Mutating a minibinder against lumazine synthase

The target is 6,7-dimethyl-8-ribityllumazine synthase, a bacterial enzyme of riboflavin biosynthesis.

Target sequence: MVSIEGRFNDASNFRIAIVVARFNDLITNKLLSGCIDCLQRHGVDTSESSPQLDIIWVPGSMELPLICQSLASKGKYQVLITLGAVIRGDTPHFEVVINESSKGIASVARENGIPIIYGVLTTDTMQQALERAGIKSNLGWNYALQALEMASLMKALR

Starting binder, a minibinder of 72 residues: NSRRERRRNHRELAKIDLKGMSKLEFFDKAEDILPIEELVQLIEAAGPDIESAEDVFAEYEKIHAANEAADQ

In silico complex, binder last:
Amino acid sequence: MVSIEGRFNDASNFRIAIVVARFNDLITNKLLSGCIDCLQRHGVDTSESSPQLDIIWVPGSMELPLICQSLASKGKYQVLITLGAVIRGDTPHFEVVINESSKGIASVARENGIPIIYGVLTTDTMQQALERAGIKSNLGWNYALQALEMASLMKALR
Amino acid sequence: NSRRERRRNHRELAKIDLKGMSKLEFFDKAEDILPIEELVQLIEAAGPDIESAEDVFAEYEKIHAANEAADQ
């Protein structure tokens, strides 16, 4: 039996894209900051001239699958991270946004053989979102950890 | 007491130089000053169309004035 797992210190050659929704941008900017902090502390170049990190802004979570497909088709990224925030009551289309974005992202990942981290924070209240995006913790950090692990795992699997 | 704390927080927010500051920069500073319940109230009152710290602070001033009046 062989046990294969991703590493967190394997990032020196990864190229990463973060696709960030502007809807609820107070929350998504905090998630992004957590991602960038995590990536930087694990050896990713997060400077403005970085060859390792691209940040792409989209209007909302509904646009994430399309942009992920465009980026994945380029064949140069080892992992994508999607960031969004959908709060119940902010839109009458709450369930539609969650279902279409999650299913679409999963489909792009499978069809292109690239790990895509689903970082669309879904909460019932703004307070819950703030608590998970900086006040008590920052899920953006965890999403970046997942990205590093999955990129490393894919590399280990050839 | 909460009244004393609210007035302290108001003084701390009023010290922030708002010129040219985005709403995001303002909220980053405000979260270190305001309790989370007031921060949420302010976020919801400001709404999605406000982009400047000056406009967010104007919404804060309205909330603060209403709270001061309610304590009468």
């Amino acid at each position: 039996m062989v046990s294969i797992e991703g590493r967190f210190n394997d990032a020196s050659n990864f190229r990463i894209a973060i696709v960030v929704a502007r809807f609820n941008d107070l929350i998504t900017n905090k998630l992004l900051s957590g991602c960038i902090d995590c990536l930087q502390r694990h050896g990713v170049d997060t400077s403005e001239s970085s060859p390792q990190l691209d940040i792409i802004w989209v209007p909302g979570s509904m646009e994430l699958p399309l942009i992920c497909q465009s980026l994945a088709s380029k064949g140069k990224y080892q992992v994508l991270i999607t960031l969004g925030a959908v709060i119940r009551g902010d839109t009458p289309h709450f369930e539609v946004v969650i279902n279409e974005s999650s299913k679409g992202i999963a489909s792009v990942a499978r069809e292109n053989g690239i790990p895509i981290i689903y970082g669309v924070l879904t909460t019932d209240t703004m307070q819950q979102a703030l608590e998970r995006a900086g006040i008590k913790s920052n899920l953006g950090w965890n999403y970046a950890l997942q990205a590093l692990e999955m990129a490393s795992l894919m590399k280990a699997l050839r | 007491n909460s009244r004393r704390e609210r007035r302290r927080n108001h003084r701390e927010l009023a010290k922030i130089d708002l010129k040219g500051m985005s709403k995001l920069e303002f909220f980053d500073k405000a979260e270190d000053i305001l309790p989370i319940e007031e921060l949420v109230q302010l976020i919801e009152a400001a709404g999605p169309d406000i982009e400047s710290a000056e406009d967010v602070f104007a919404e804060y001033e309205k909330i603060h004035a209403a709270n001061e009046a309610a304590d009468q």

The site is mostly helical. The target's Leu26, Met126, Leu130 and Ile135 offer a hydrophobic surface, accompanied by the polar Asn29 and Gln127 and the charged Asp25, Lys30 and Glu131. The starting binder meets it mainly with helices 2 and 3. All structures and outcomes here are computed, and none has been checked by experiment. Each step mutates the running best, which is initially the starting design.

Step 1. F27P with D28L, versus the running best: predicted binding is far weaker. In binder helix 2, Phe27 rests on the target's Leu26, and the binder's Asp28 forms a salt bridge with the target's Lys30. The variant cannot be placed reliably, so its contacts are unknown. Proline tends to break helices and leucine cannot pair with a charge, so either mutation could be responsible. The starting design stays.

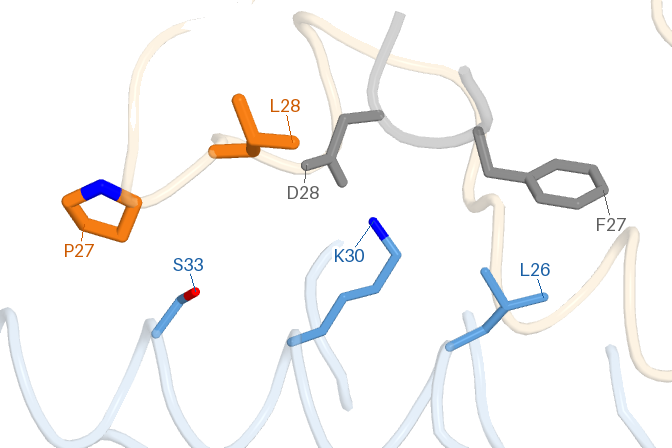
D28L and F27P laid onto the earlier design's pose near target Leu26, Lys30 and Ser33, with old side chains gray, new ones orange and target residues blue. The close-ups each come from a single predicted structure, whose polar contacts are dashed; the text goes by what most predictions agree on, which may be fewer bonds.

Step 2. For K23R with V40N, the computed effect is strongly unfavorable for binding. The binder's Lys23 pairs with the target's Asp25, while Val40, in binder helix 3, lies against the target's Met126 and Gln127. No dependable arrangement emerges for the variant. Arginine preserves the positive charge, so the polar asparagine on a partly hydrophobic surface is the likelier culprit, although the two are not tested apart. Neither is kept.

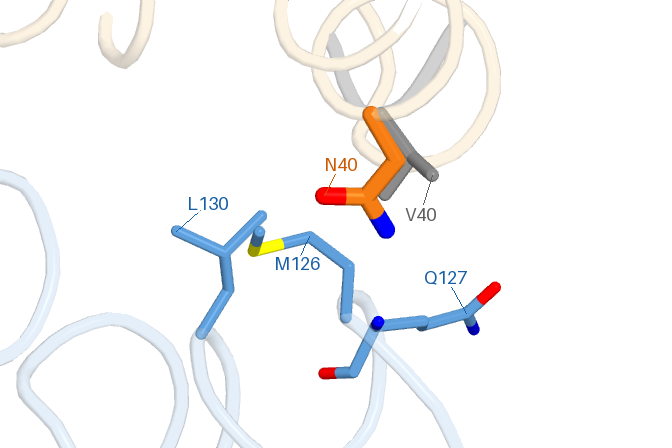
V40N laid onto the earlier design's pose, with target Met126, Gln127 and Leu130.

Step 3. After L24R, the binder is predicted to hold the target about as tightly as the running best does. Leu24, in binder helix 2, touches the target's Leu26 and Asn29, and arginine does the same, probably through the hydrocarbon stretch of its side chain. Meanwhile, the target's Asp25 loses both its salt bridge to the binder's Lys23 and its closeness to the binder's similarly charged Glu51. Losing an attraction and a repulsion together may leave little net change. Leucine stays.

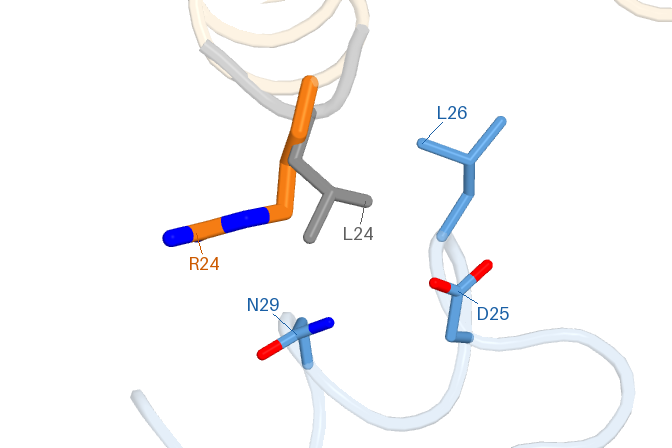
L24R beside target Asp25, Leu26 and Asn29.

Step 4. I50V with S52N, in a binder loop, favors binding in the prediction. Neither position makes a lasting contact with the target before or after, so the contacts do not explain the gain. A change in the loop's preferred shape is one possibility. Both mutations enter the running best.

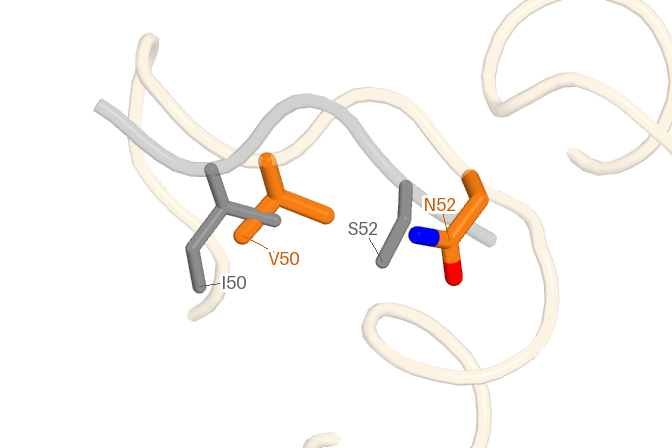
I50V and S52N, with no target residue close enough to be drawn.

Step 5. F27Y, E31R and I43F, versus the running best: modelled binding is much weaker. Beforehand, the binder's Phe27 meets the target's Leu26, and the binder's Glu31 pairs with the target's Lys30. Ile43, in binder helix 3, nestles among the target's Leu26, Met126 and Leu130. The variant has no trustworthy placement. A hydroxyl against a nonpolar surface, a reversed charge and a bulky ring in a snug space are all plausible costs. All three mutations are dropped.

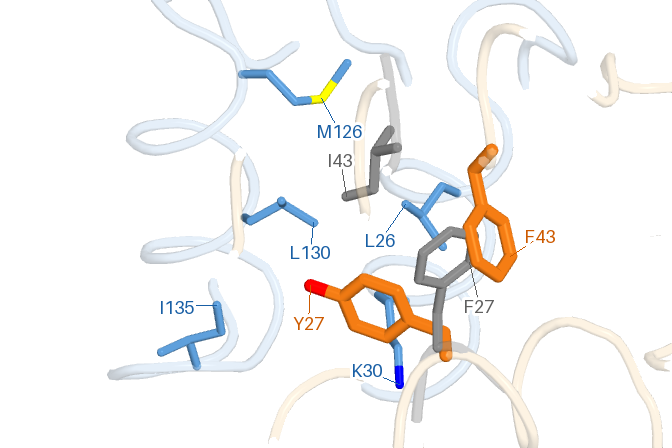
F27Y and I43F with target Leu26, Lys30, Met126, Leu130 and Ile135.

Step 6. For L24F, the predicted effect is favorable for binding. The binder's new Phe24 keeps leucine's contacts with the target's Leu26 and Asn29 and also reaches the target's Asp25. Next to it, the binder's Lys23 now leans on the target's Leu26. Because this mutation comes alone, the gain can be assigned to it, and the likely reason is that a broad ring covers more of the target helix. L24F is carried forward.

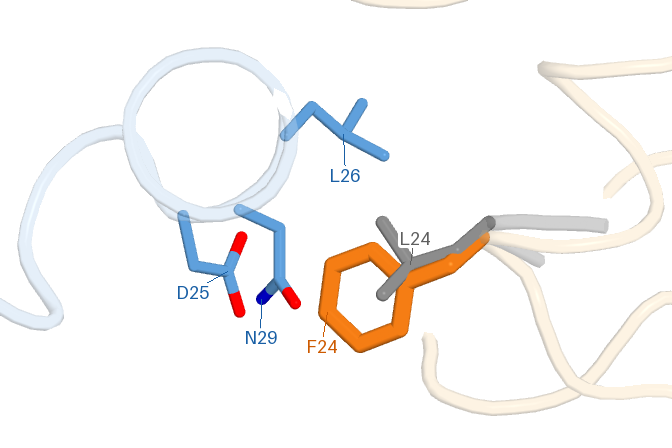
L24F beside target Asp25, Leu26 and Asn29.

Step 7. After K23R, D28K and L39Y, the binder is expected to hold on far more loosely than the running best does. Binder Arg23 retains the salt bridge to target Asp25 but gives up lysine's contact with target Leu26. Binder Lys28 loses aspartate's bridge to target Lys30 and finds no steady partner. Binder Tyr39 presses on target Leu130, where leucine only grazed target Leu130 and Ile135, and binder Ile36 comes away from target Glu131 and Ile135. The lost charge pair and disturbed packing may both contribute, and the set is discarded.

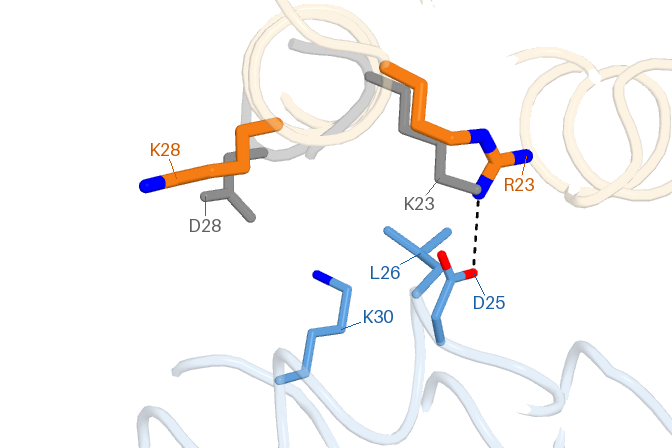
K23R and D28K with target Asp25, Leu26 and Lys30.

Step 8. N1M, at the binder's amino terminus, has a neutral influence on predicted binding. Neither asparagine nor methionine engages the target consistently, so the added hydrophobic side chain presumably has nothing there to cover. The running best is unchanged.

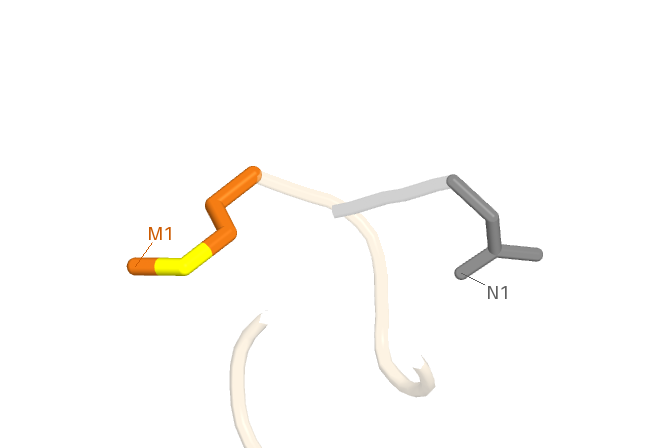
N1M with the old binder laid onto the new pose and no target residue near enough to draw.

Step 9. I63V versus the running best: computed binding is about equivalent. The position lies in binder helix 4 and has no persistent target contact with either side chain. Trimming a carbon there appears to matter little, and isoleucine is retained.

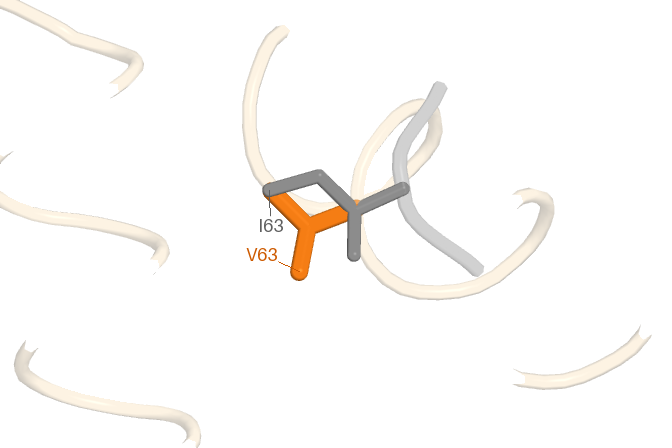
I63V, with no target residue within drawing range.

Step 10. For F24H with E31R, the modelled effect is unfavorable for binding. Binder His24 still touches target Asp25, Leu26 and Asn29, and adds a hydrogen bond to that asparagine. Binder Arg31 lies against target Lys30 and Ile135 and hydrogen-bonds to the backbone of target Ala133, but it puts a positive charge beside the lysine that glutamate used to attract. New contacts need not mean a better interface: repulsion, a less hydrophobic ring, or both may outweigh them here. Neither mutation is kept.

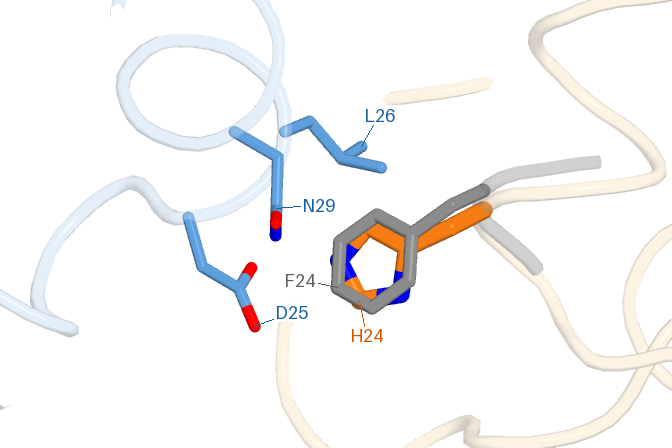
F24H beside target Asp25, Leu26 and Asn29.

Step 11. After R4E, I43L and D49V, the binder is predicted to grip the target more tightly than the running best does. Binder Leu43 keeps isoleucine's contacts with target Leu26, Met126 and Leu130 and extends to target Ile27. Val49, in a binder loop, just brushes target Phe23, where aspartate had no steady contact, and position 4 in binder helix 1 stays out of the interface. Elsewhere, the binder's Phe27, Glu44 and Pro48 gain contacts with the target's Leu130, Met126 and Phe23, respectively. Leucine's different branching may let the surfaces fit more closely, but its contribution is not isolated. All three are carried forward.

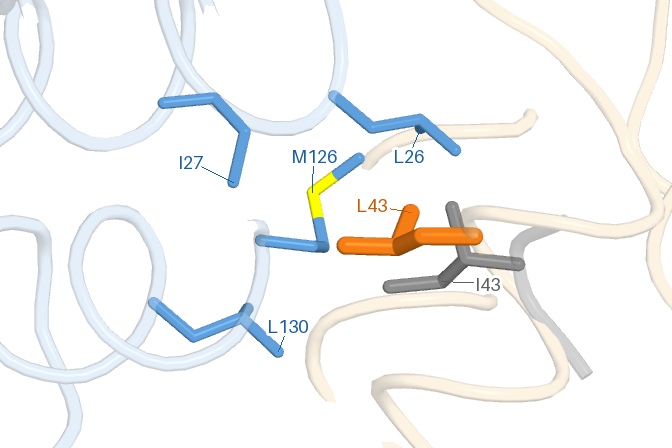
I43L among target Leu26, Ile27, Met126 and Leu130.

Step 12. E31D with P48L, within the binding region, strongly disfavors predicted binding. In the running best, binder Glu31 bridges to target Lys30 and touches target Ile135. Binder Pro48 sits against target Phe23 and Asn24, and its backbone hydrogen-bonds to that asparagine's backbone. The variant's position on the target is uncertain. Aspartate keeps the charge but may lack the reach, while leucine removes a ring that probably holds the loop in shape. Both are dropped.

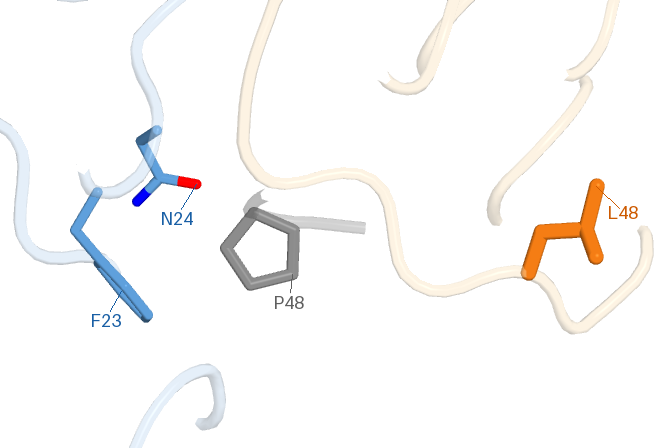
P48L laid onto the earlier design's pose, with target Phe23 and Asn24.

Step 13. I36P with P48F, versus the running best: expected binding is far weaker. Ile36, in binder helix 3, contacts target Gln127, Glu131 and Ile135, and binder Pro48 is again removed from beside target Phe23 and Asn24. No reliable complex results. Proline at 36 may cover less surface or distort the helix. Another loss involving position 48 hints that its proline matters, though each replacement comes with a second mutation. The running best stands.

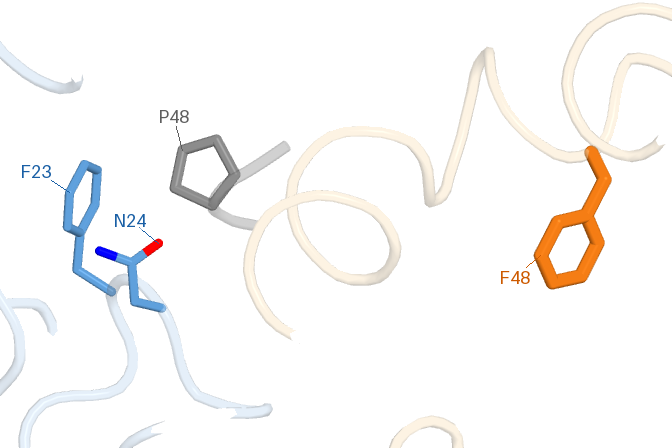
P48F laid onto the earlier design's pose, with target Phe23 and Asn24.

Step 14. For K23Y, I36Y and L43M, the computed effect is highly unfavorable for binding. Tyrosine at binder position 23 lacks the charge that pairs with target Asp25. At binder position 36, it may be too large for the space by target Gln127, Glu131 and Ile135. A flexible methionine may also fill the hydrophobic patch less neatly than binder Leu43. These remain inferences, since the variant cannot be positioned with confidence, and none of its mutations is kept.

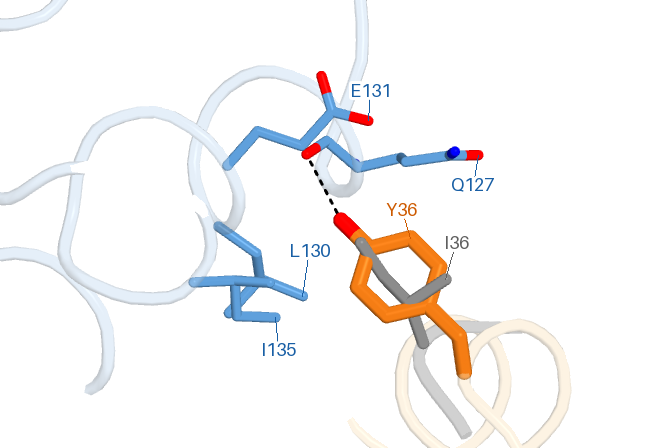
I36Y with target Gln127, Leu130, Glu131 and Ile135.

Step 15. After F27H, I36K and L39I, the modelled hold on the target is much looser than that of the running best. Beforehand, binder Phe27 covers target Leu26 and Leu130, binder Ile36 meets target Gln127, Glu131 and Ile135, and binder Leu39 only skims target Leu130 and Ile135. The new contacts cannot be read reliably. Burying polar or charged groups means stripping away their water, which could explain the loss even with target Glu131 as a possible partner for lysine. The set is discarded.

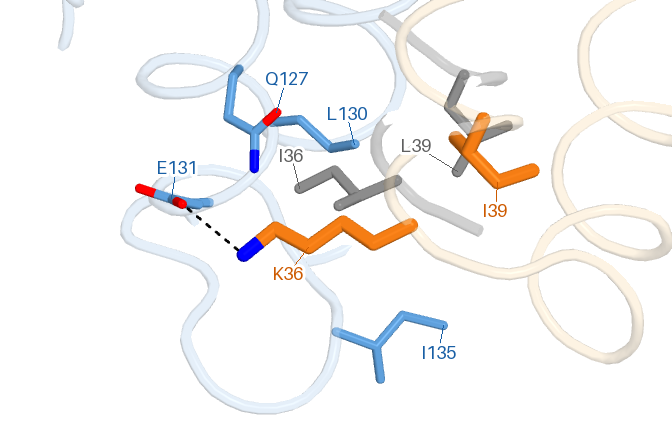
I36K and L39I with target Gln127, Leu130, Glu131 and Ile135.

Step 16. I63V with H64Y, in binder helix 4, favors computed binding. Neither position has a stable target contact before or after. Elsewhere, binder Ile36 gains contact with target Leu130 and binder Glu44 slips from target Met126, so the effect seems indirect and the contacts do not clearly explain it. I63V alone is neutral in step 9, which points toward H64Y or the combination, but that comparison uses an earlier design. Both join the running best.

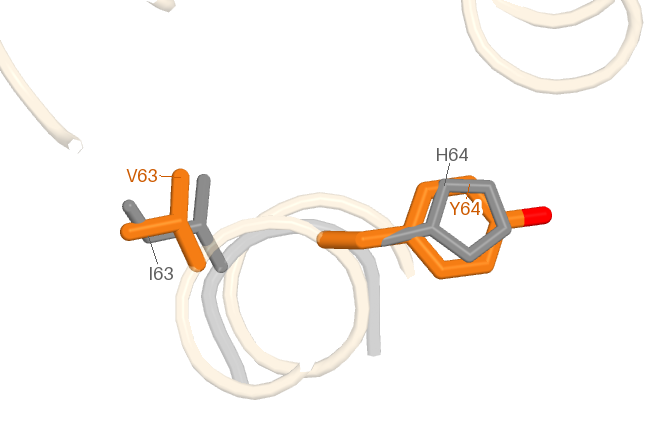
I63V and H64Y, with no target residue close enough to be drawn.

Step 17. F27N with E44K, versus the running best: predicted binding is far weaker. Binder Phe27 spans target Leu26 and Leu130, whereas binder Glu44 scarcely reaches target Met126. The variant finds no convincing placement. Replacing the ring with a small polar amide seems the greater cost, although the charge reversal could contribute. Neither is kept.

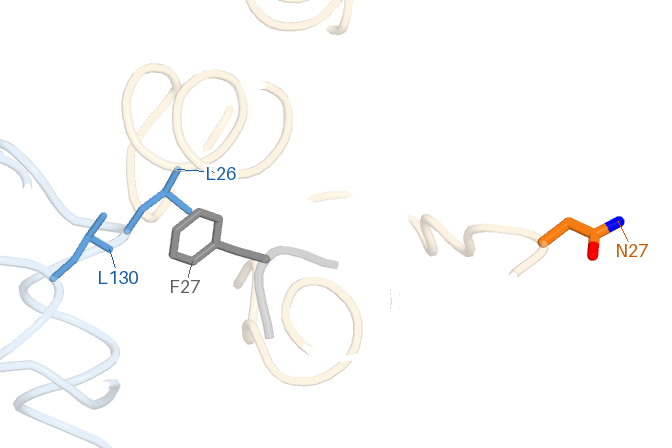
F27N laid onto the earlier design's pose, with target Leu26 and Leu130.

The overall best is the design from step 16, carrying R4E, L24F, I43L, D49V, I50V, S52N, I63V and H64Y. It is predicted to bind far better than the starting design, with a confidently modelled interface.

Final sequence: NSREERRRNHRELAKIDLKGMSKFEFFDKAEDILPIEELVQLLEAAGPVVENAEDVFAEYEKVYAANEAADQ

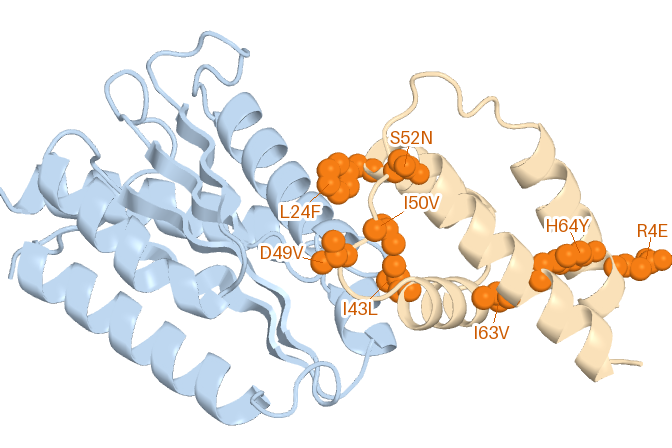
The whole final complex, with the target pale blue, the binder pale orange and side chains that differ from the start as orange spheres.

For this target, the predictions favor well-fitted hydrophobic side chains over its Leu26 and Leu130 and their neighbors. The binder supplies phenylalanines at 24 and 27 and aliphatic side chains in Ile36, Val40 and Leu43. Its loop adds Val50 against target Leu26 and Pro48 against target Phe23 and Asn24. Complementary charges complete the interface: binder Lys23 faces target Asp25, and binder Asp28 and Glu31 face target Lys30.

Only Phe24 has a benefit shown by a lone mutation, and every loss involves several mutations, so the cautions are provisional. The predictions favor avoiding positive charge at binder positions 28 and 31, polar replacements at 27, 36 and 40, bulky rings at 36 and 43, new prolines in the contacting helices, and removal of the binder's Pro48.